Designing a minibinder for a DUF2993 domain-containing protein

The target is a DUF2993 domain-containing protein from Cyanobacteriota, possibly a single domain of it.

Target sequence: MKRESSRFSQQAINRIAEIAIASQLKQDVDLSVNIAATLKQLAKGQIDAIVILIERLVLSRNLKTEAFQLDIGAVTVKPLSALKGQIKLLHPSQGKLSVVINENDLTTALNQAIAQNSPQLNQITSPVRCSLVNNTITIQLKPNPLSDETESIVLMALPPSEQKSKQGIVWQHSLSSHPSSQQSNPSWASDVIASLDRLLNLKDFEQKGLFLTVQEIQIADGKLRLNADAFIQEFPPD

Starting binder: EDDEFERVLEEFARLLRFFFRDDRREFRRRFERIRREAPPSGRSSRMFEGLYALVDLLLRLVVPPRR

Backbone model:
């Protein structure tokens, strides 16, 4: 006995999407794709929604993510444009990107970035350790690995209103020691922060025609959660 | 009705098995060649084109375009 046809076709469309993405990611990930569209809608270039969930996706610069989710609203693709190697939309579409990064994977990726970007610092200091708690990133290292002395910096993401117009995360340095402290940031801080900024650059998520604006950064319980609005208009030919 | 949809989906799935981690340009070339050589009927052809457009869109959204 055949099942309800719309449910069967929906499952097949989702499976086709998953196979296509998985074949191009070249990674062993947990992938789930949900396409809200019938074949009749697709024949007209109409899609009501796209949800892509990827677990354990490794981004550029070896940044492992715990979760990557892209939600796109209604899309209408001009059918003839796709045959010409273009994706042109009848109307701009909106969506959301959500990324979750745990502190161990952030620590690993940051140490690799420091080794690439600041090799002299990497030879002098211990590896860094990141802690993701209470809306902060705390980055700690030993300036002399043979000493038991540690130094740290505390970073807070700027308020969401200040993130909306930027493709990257902007950090506010918190001098969380005593108010009477004369301590400036440690000498290693600028190199480490620069590596962090490159690591969390939204251009690694951005495609031609997909524009991302940071909406919110939540840091708690050993995780960094980045939420961005997405705007889609068209993609040029390959 | 349901048989037409299933046939279109099965044919498109067969196309995907030639998709050997090539980039989007190579996928498009293979799809275009196969479609020209064995086009489906008129309604099925539009469904095929819709599936291709969906796949092309998804790859542009998720797979980075350059190194």
């Amino acid at each position: 006995m055949k099942r309800e046809s719309s449910r069967f076709s929906q499952q097949a469309i989702n499976r086709i999407a998953e196979i296509a993405i998985a074949s191009q990611l070249k990674q062993d990930v947990d992938l789930s794709v949900n396409i809200a569209a019938t074949l009749k809608q697709l024949a007209k270039g109409q899609i009501d929604a796209i949800v892509i969930l990827i677990e354990r996706l490794v981004l550029s610069r070896n940044l492992k993510t715990e979760a990557f989710q892209l939600d796109i609203g209604a899309v209408t693709v001009k059918p003839l444009s796709a045959l010409k190697g273009q994706i042109k939309l009848l109307h701009p579409s909106q969506g959301k990107l959500s990324v979750v990064i745990n502190e161990n994977d952030l620590t690993t990726a940051l140490n690799q970035a420091i080794a690439q970007n600041s090799p002299q610092l990497n030879q002098i200091t211990s590896p860094v350790r990141c802690s993701l708690v209470n809306n902060t990133i705390t980055i700690q290292l030993k300036p002399n690995p043979l000493s038991d002395e540690t130094e740290s910096i505390v970073l807070m993401a700027l308020p969401p209103s200040e993130q909306k117009s930027k493709q990257g995360i902007v950090w506010q340095h918190s001098l969380s020691s005593h108010p009477s402290s004369q301590q400036s940031n440690p000498s290693w801080a600028s190199d480490v922060i620069a590596s962090l900024d490159r690591l969390l650059n939204l251009k690694d998520f951005e495609q031609k025609g997909l524009f991302l604006t940071v909406q919110e950064i939540q840091i708690a319980d050993g995780k960094l959660r980045l939420n961005a609005d997405a705007f889609i208009q068209e993609f040029p030919p390959d | 009705e349901d048989d037409e949809f299933e046939r279109v989906l099965e044919e498109f799935a067969r196309l995907l098995r030639f998709f050997f981690r090539d980039d989007r340009r190579e996928f498009r070339r293979r799809f275009e060649r196969i479609r020209r050589e064995a086009p489906p009927s008129g309604r099925s052809s539009r469904m095929f084109e819709g599936l291709y457009a969906l796949v092309d869109l998804l790859l542009r959204l998720v797979v980075p375009p350059r190194r």

All structures and changes in binding here are computed predictions, not measurements.

1. Problem: In the starting binder, our first incumbent, Asp2 hydrogen-bonds to target Ser5, and Met47 rests on target Leu39. What does Asp2Glu/Met47Glu do? Solution: The candidate is predicted to bind more weakly and is dropped. Both glutamates keep their neighbours, but the hydrogen bond disappears. That loss, or a charge beside leucine, may be responsible.

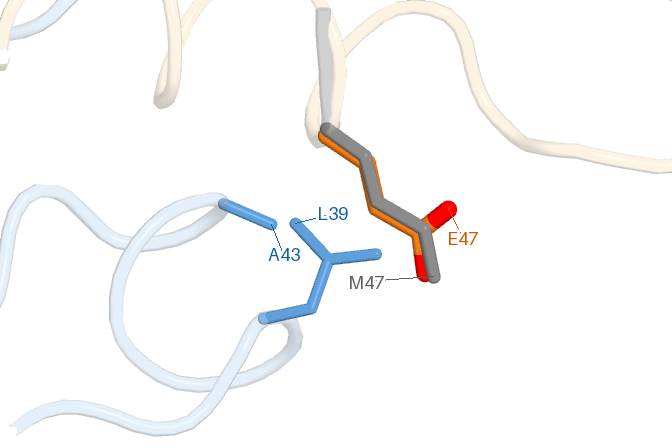
Met47Glu beside target Leu39 and Ala43, with the old side chain gray, the new one orange and target residues blue. Each close-up shows one of several predicted models, with close polar atoms joined by dashes; the text follows the consensus of the predictions, so the two can differ.

2. Problem: Binder Leu16 touches target Ile16 and Ile19, while Leu54 touches target Ile35 and Leu42. How does Leu16Arg/Leu54His fare? Solution: It brings a large predicted loss, and the incumbent stays. The binder cannot be placed reliably, probably because polar side chains suit these greasy patches poorly.

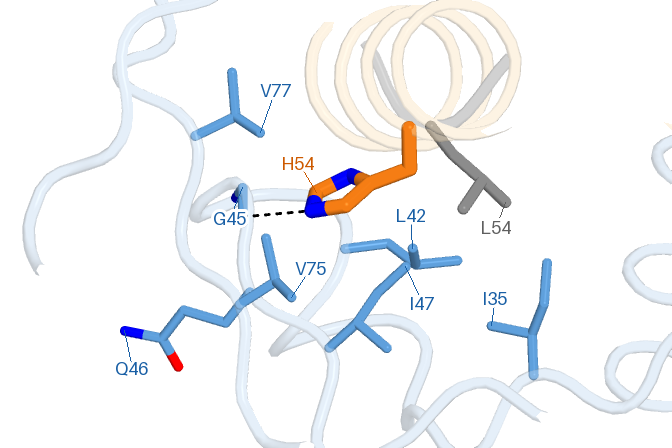
Leu54His among target Ile35, Leu42, Ile47, Val75 and Val77.

3. Problem: Binder Leu9 sits against target Ser9, Ala12 and Leu39, and Arg24 grazes target Gln24 and Asp238. What follows from Leu9Asp/Arg24His? Solution: The candidate ranks far worse and is discarded, with no dependable model of the complex. Burying aspartate's charge is a likely cost, though the edits are not separated.

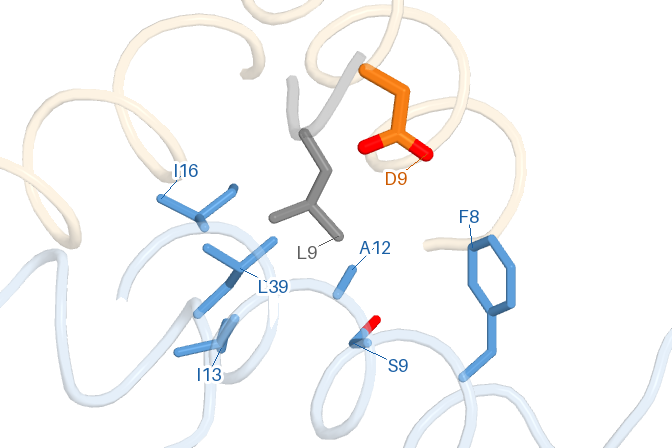
Leu9Asp, overlaid on the incumbent's pose, near target Ser9, Ala12 and Leu39.

4. Problem: Leu9Trp/Glu32Asn enlarges that same binder leucine and neutralizes a glutamate that brushes target Leu83. What happens? Solution: Predicted affinity is lower, so neither edit is kept. Trp9 meets target Ala12 and Ile16 but leaves Ser9 and Leu39, suggesting that its ring cannot sit where leucine does. A new salt bridge from binder Arg28 to target Asp238 apparently does not compensate.

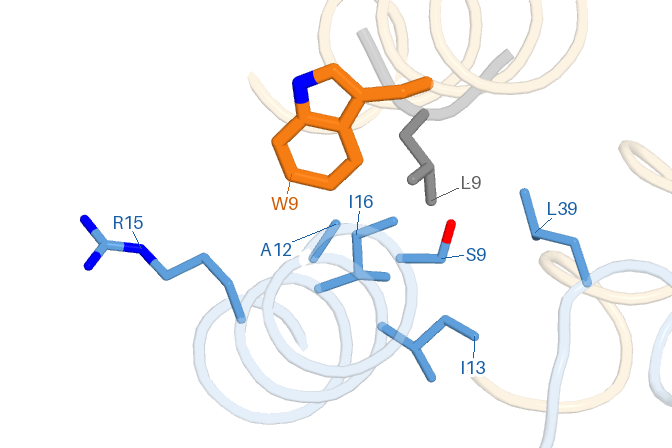
Leu9Trp with target Ser9, Ala12, Ile16 and Leu39.

5. Problem: Binder Glu49 lies against target Leu83, and Val63, just past the third helix, against target Gln24. Where does Glu49Gln/Val63Ile rank? Solution: It ranks about level with the incumbent, which remains. Gln49 keeps its contact, while Ile63 adds target Leu25 and a backbone hydrogen bond to Gln207. The contacts do not explain why this yields no predicted gain.

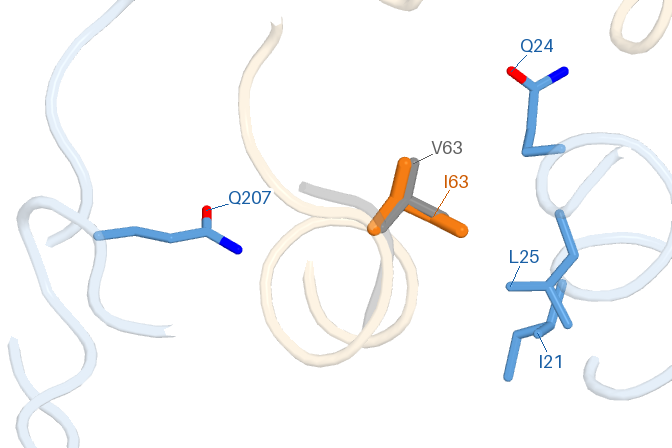
Val63Ile near target Gln24, Leu25 and Gln207.

6. Problem: Neither binder Asp3, in the first helix, nor Arg43, in the third, touches the target consistently. Does Asp3Asn/Arg43Tyr matter? Solution: Predicted binding is essentially unchanged, and the incumbent stays. The replacements also lack lasting contacts, which probably explains the tie.

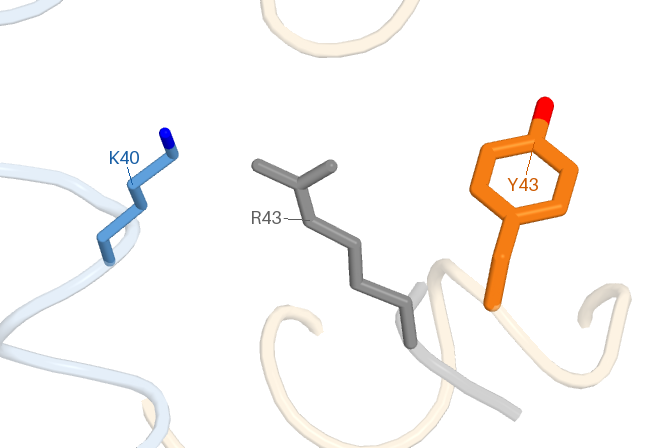
Arg43Tyr with target Lys40.

7. Problem: Binder Phe12 leans on target Ile16, while Pro65, in the tail, skims target Gln207. What comes of Phe12Ala/Pro65Phe? Solution: Predicted affinity hardly moves, and the edits are left behind. Ala12 loses its contact, while Phe65 reaches target Leu59, Phe68, Leu97, Phe205, Leu210 and Leu212. Hydrophobic packing gained at one site may offset packing lost at the other.

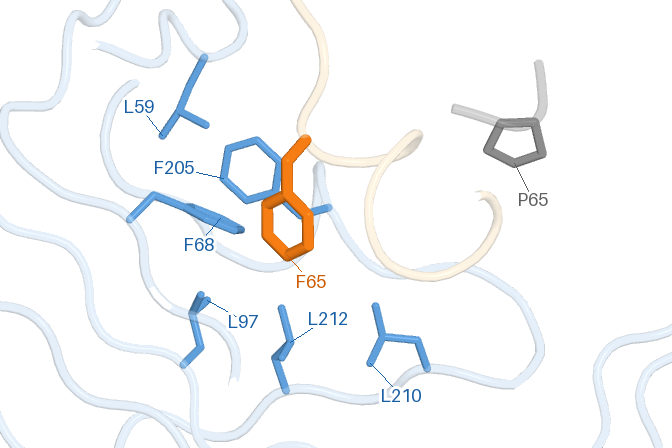
Pro65Phe near target Leu59, Phe68, Phe205 and Leu210, with the old binder overlaid on the new pose.

8. Problem: Binder Arg60, in the third helix, hydrogen-bonds to the target backbone at Gly85 and Pro236, lies against Ile87 and Phe235, and forms a salt bridge with Asp238. How does Leu9Phe/Arg60Ala, which also changes the leucine beside target Ala12, compare? Solution: It is predicted to diminish binding sharply and is rejected. No trustworthy pose emerges. Alanine cannot replace arginine's polar network, a plausible cause, though Phe9 may contribute.

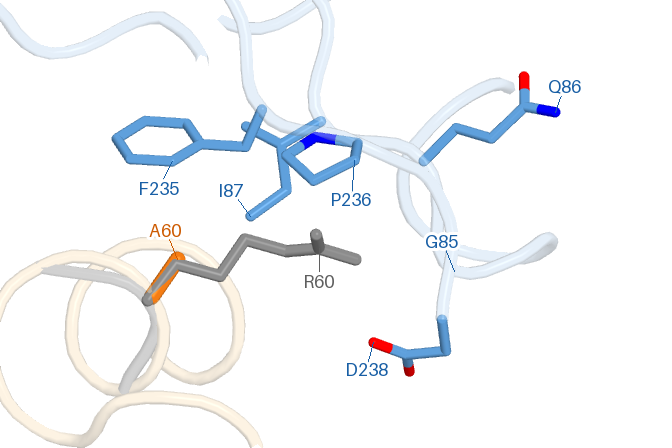
Arg60Ala among target Gly85, Ile87, Phe235, Pro236 and Asp238.

9. Problem: Binder Arg25, in the second helix, hydrogen-bonds to the backbone of target Asp238, and Pro65 just reaches target Gln207. What about Arg25Leu/Pro65Leu? Solution: The prediction is roughly a tie, leaving the incumbent in place. Leu25 disengages, while Leu65 meets target Leu25, Leu57, Phe68 and Phe205. Binder Asp22 gains a salt bridge to target Lys26, but some third-helix packing is lost, so the changes may cancel.

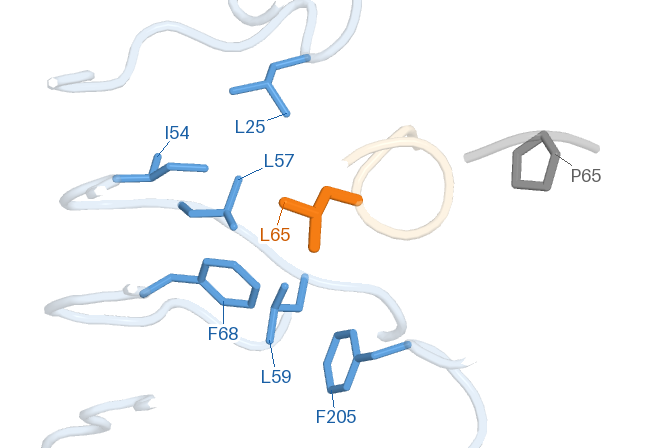
Pro65Leu near target Leu25, Leu57, Phe68 and Phe205, with the old binder superimposed on the new pose.

10. Problem: Binder Asp2 hydrogen-bonds to target Ser5, and Pro64, in the tail, grazes target Gln207. What does Asp2Leu/Pro64Gln change? Solution: The candidate ranks about the same and is not adopted. Both new residues make only glancing contacts. The hydrogen bond therefore looks dispensable, shifting suspicion in the first candidate toward Met47Glu.

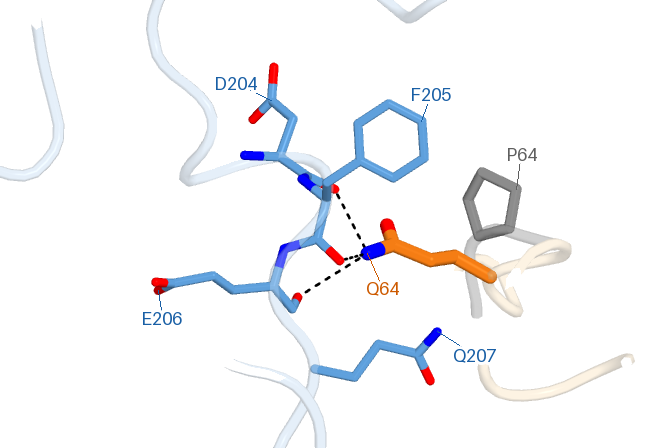
Pro64Gln beside target Asp204, Phe205 and Gln207.

11. Problem: Binder Leu9 touches target Ser9, Ala12 and Leu39, and Val62, ending the third helix, touches target Ile52. How does Leu9Met/Val62Ser do? Solution: There is a predicted loss, so the incumbent holds. Met9 contacts target Ala12 and Ile16, as tryptophan does, and Ser62 meets target Ile21 instead of Ile52. Either the altered fit or a hydroxyl among isoleucines could be costly.

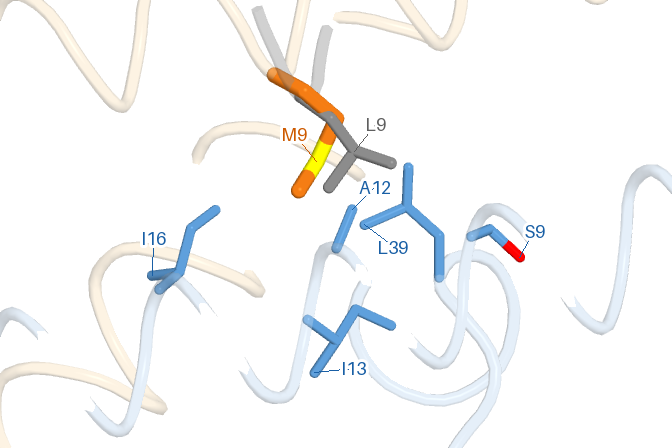
Leu9Met with target Ser9, Ala12, Ile16 and Leu39.

12. Problem: On the binder's third helix, Met47 contacts target Leu39 and Tyr52 contacts target Ala82. What is the effect of Met47Lys/Tyr52Glu? Solution: Predicted affinity is far lower, and the candidate is set aside. Its placement is uncertain, but charges facing nonpolar residues are a reasonable suspect.

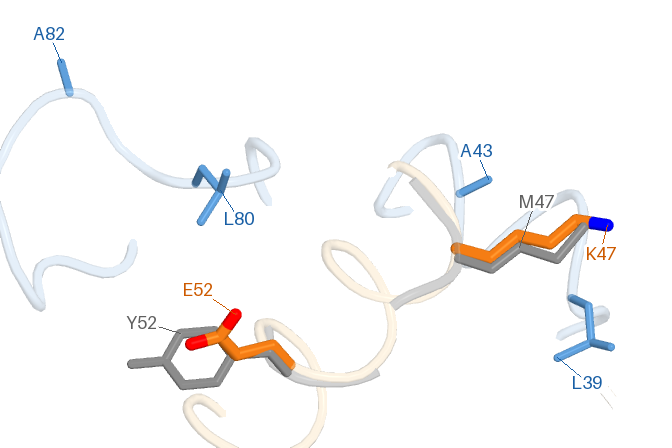
Met47Lys/Tyr52Glu with target Leu39, Ala43, Leu80 and Ala82.

13. Problem: Binder Phe5, in the first helix, rests on target Leu39 and Lys40, and Leu59, in the third, on target Ile21 and Gln24. Where does Phe5Glu/Leu59Ile land? Solution: It is predicted to bind more tightly and becomes the incumbent. Glu5 retains target Leu39, while Ile59 keeps leucine's partners and adds target Ala20. Isoleucine's branching may fit better, although Leu59 also reaches Ala20 in candidates with no predicted gain. Glu5 might instead benefit from the positive charge of nearby target Lys40, though no salt bridge appears.

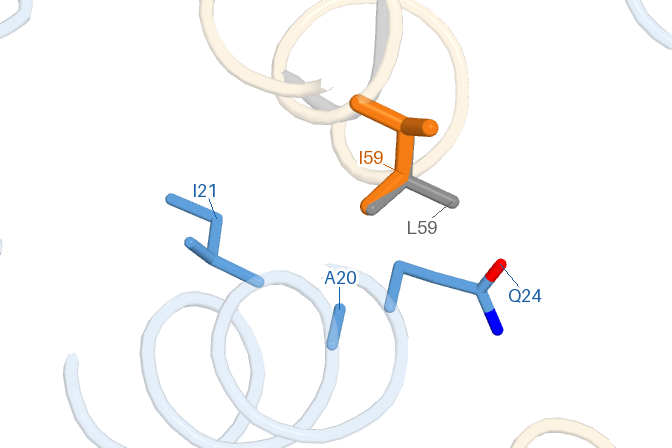
Leu59Ile against target Ala20, Ile21 and Gln24.

14. Problem: Binder Leu61 now nestles against target Leu70, Leu210 and Ile232, while the terminal Arg67 has no regular partner. What does Leu61Met/Arg67Glu bring? Solution: Predicted binding stays about level, and neither edit carries forward. Met61 contacts target Ile50, Leu70, Ile72, Ile232 and Phe235, so this pocket seems to accept either hydrophobic side chain.

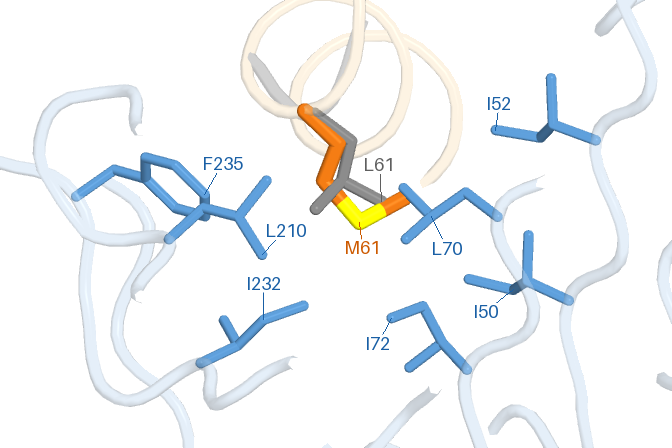
Leu61Met among target Ile50, Leu70, Ile72, Ile232 and Phe235.

15. Problem: Binder Leu9 and Met47 both touch target Leu39, and Leu9 also meets target Ser9 and Ala12. How does Leu9Phe/Met47Ile compare? Solution: It ranks worse, and the incumbent stands. Both positions keep their partners and Phe9 adds target Ile13 and Ile16, but binder Leu51 shifts from target Leu39 to Ile16. The new shapes may disturb neighbouring packing despite the added contact.

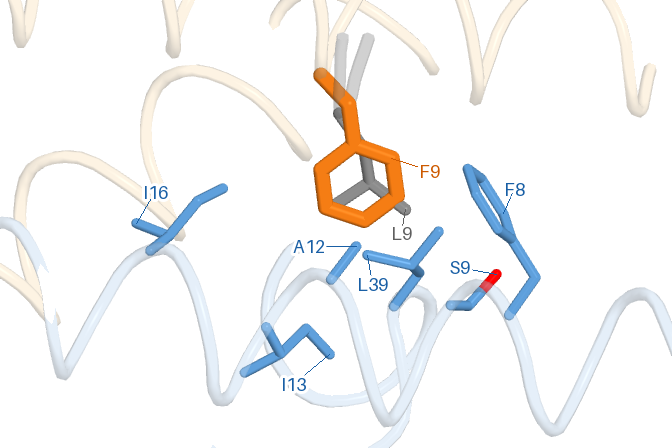
Leu9Phe with target Ser9, Ala12, Ile13, Ile16 and Leu39.

16. Problem: In the binder's third helix, Phe48 has no persistent target contact, and Tyr52 now lies against target Ala82 and Leu83. What results from Phe48Leu/Tyr52His? Solution: The pair is predicted to boost binding and is kept. Neither new residue touches the target steadily, so the contacts do not explain the result. Better packing within the binder is one possibility.

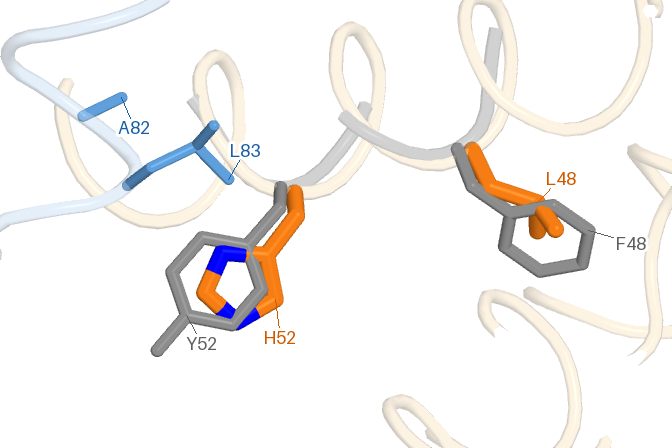
Phe48Leu/Tyr52His with target Ala82 and Leu83.

The best design carries Phe5Glu/Phe48Leu/Tyr52His/Leu59Ile. It ranks far better than the start, and its interface is modelled with confidence.

Final binder: EDDEEERVLEEFARLLRFFFRDDRREFRRRFERIRREAPPSGRSSRMLEGLHALVDLLIRLVVPPRR

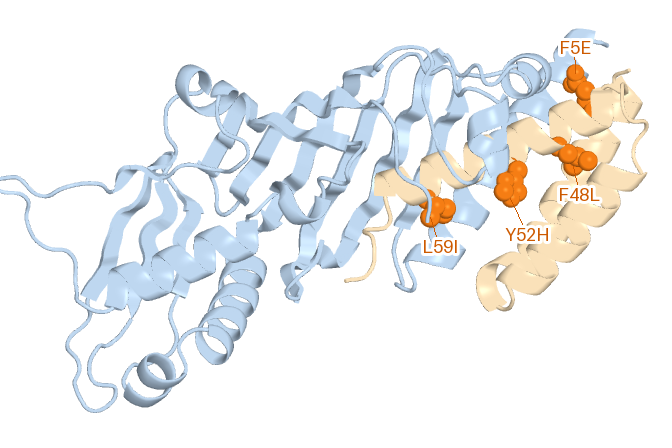
The final complex, with the target pale blue, the binder pale orange and side chains that differ from the start as orange spheres.

What does this target want? The predictions favor a largely hydrophobic face built from the binder's first and third helices. In the first, Leu9 fits against target Ser9, Ala12 and Leu39, while Phe12 and Leu16 cover target Ile16. In the third, Met47 and Leu51 meet target Leu39, and Leu54, Leu58, Leu61 and Val62 pack along an aliphatic surface that includes target Ile21, Ile35, Ile50, Ile52 and Leu70. Binder Arg60 appears to be the polar anchor, engaging the target's backbone and Asp238.

The predictions also favor binder Glu5 with Ile59, and Leu48 with His52, each supported only as a pair. In the final model, Glu5 hydrogen-bonds to target Ser9.

They argue against replacing binder Leu9, since every candidate that does so ranks worse, though always alongside another edit. With the same caveat, they disfavor removing Arg60 or putting charged or polar side chains at binder positions 16, 47, 54 and 62. Extra contacts from the binder's tail are tolerated but bring no net predicted gain in the combinations tried.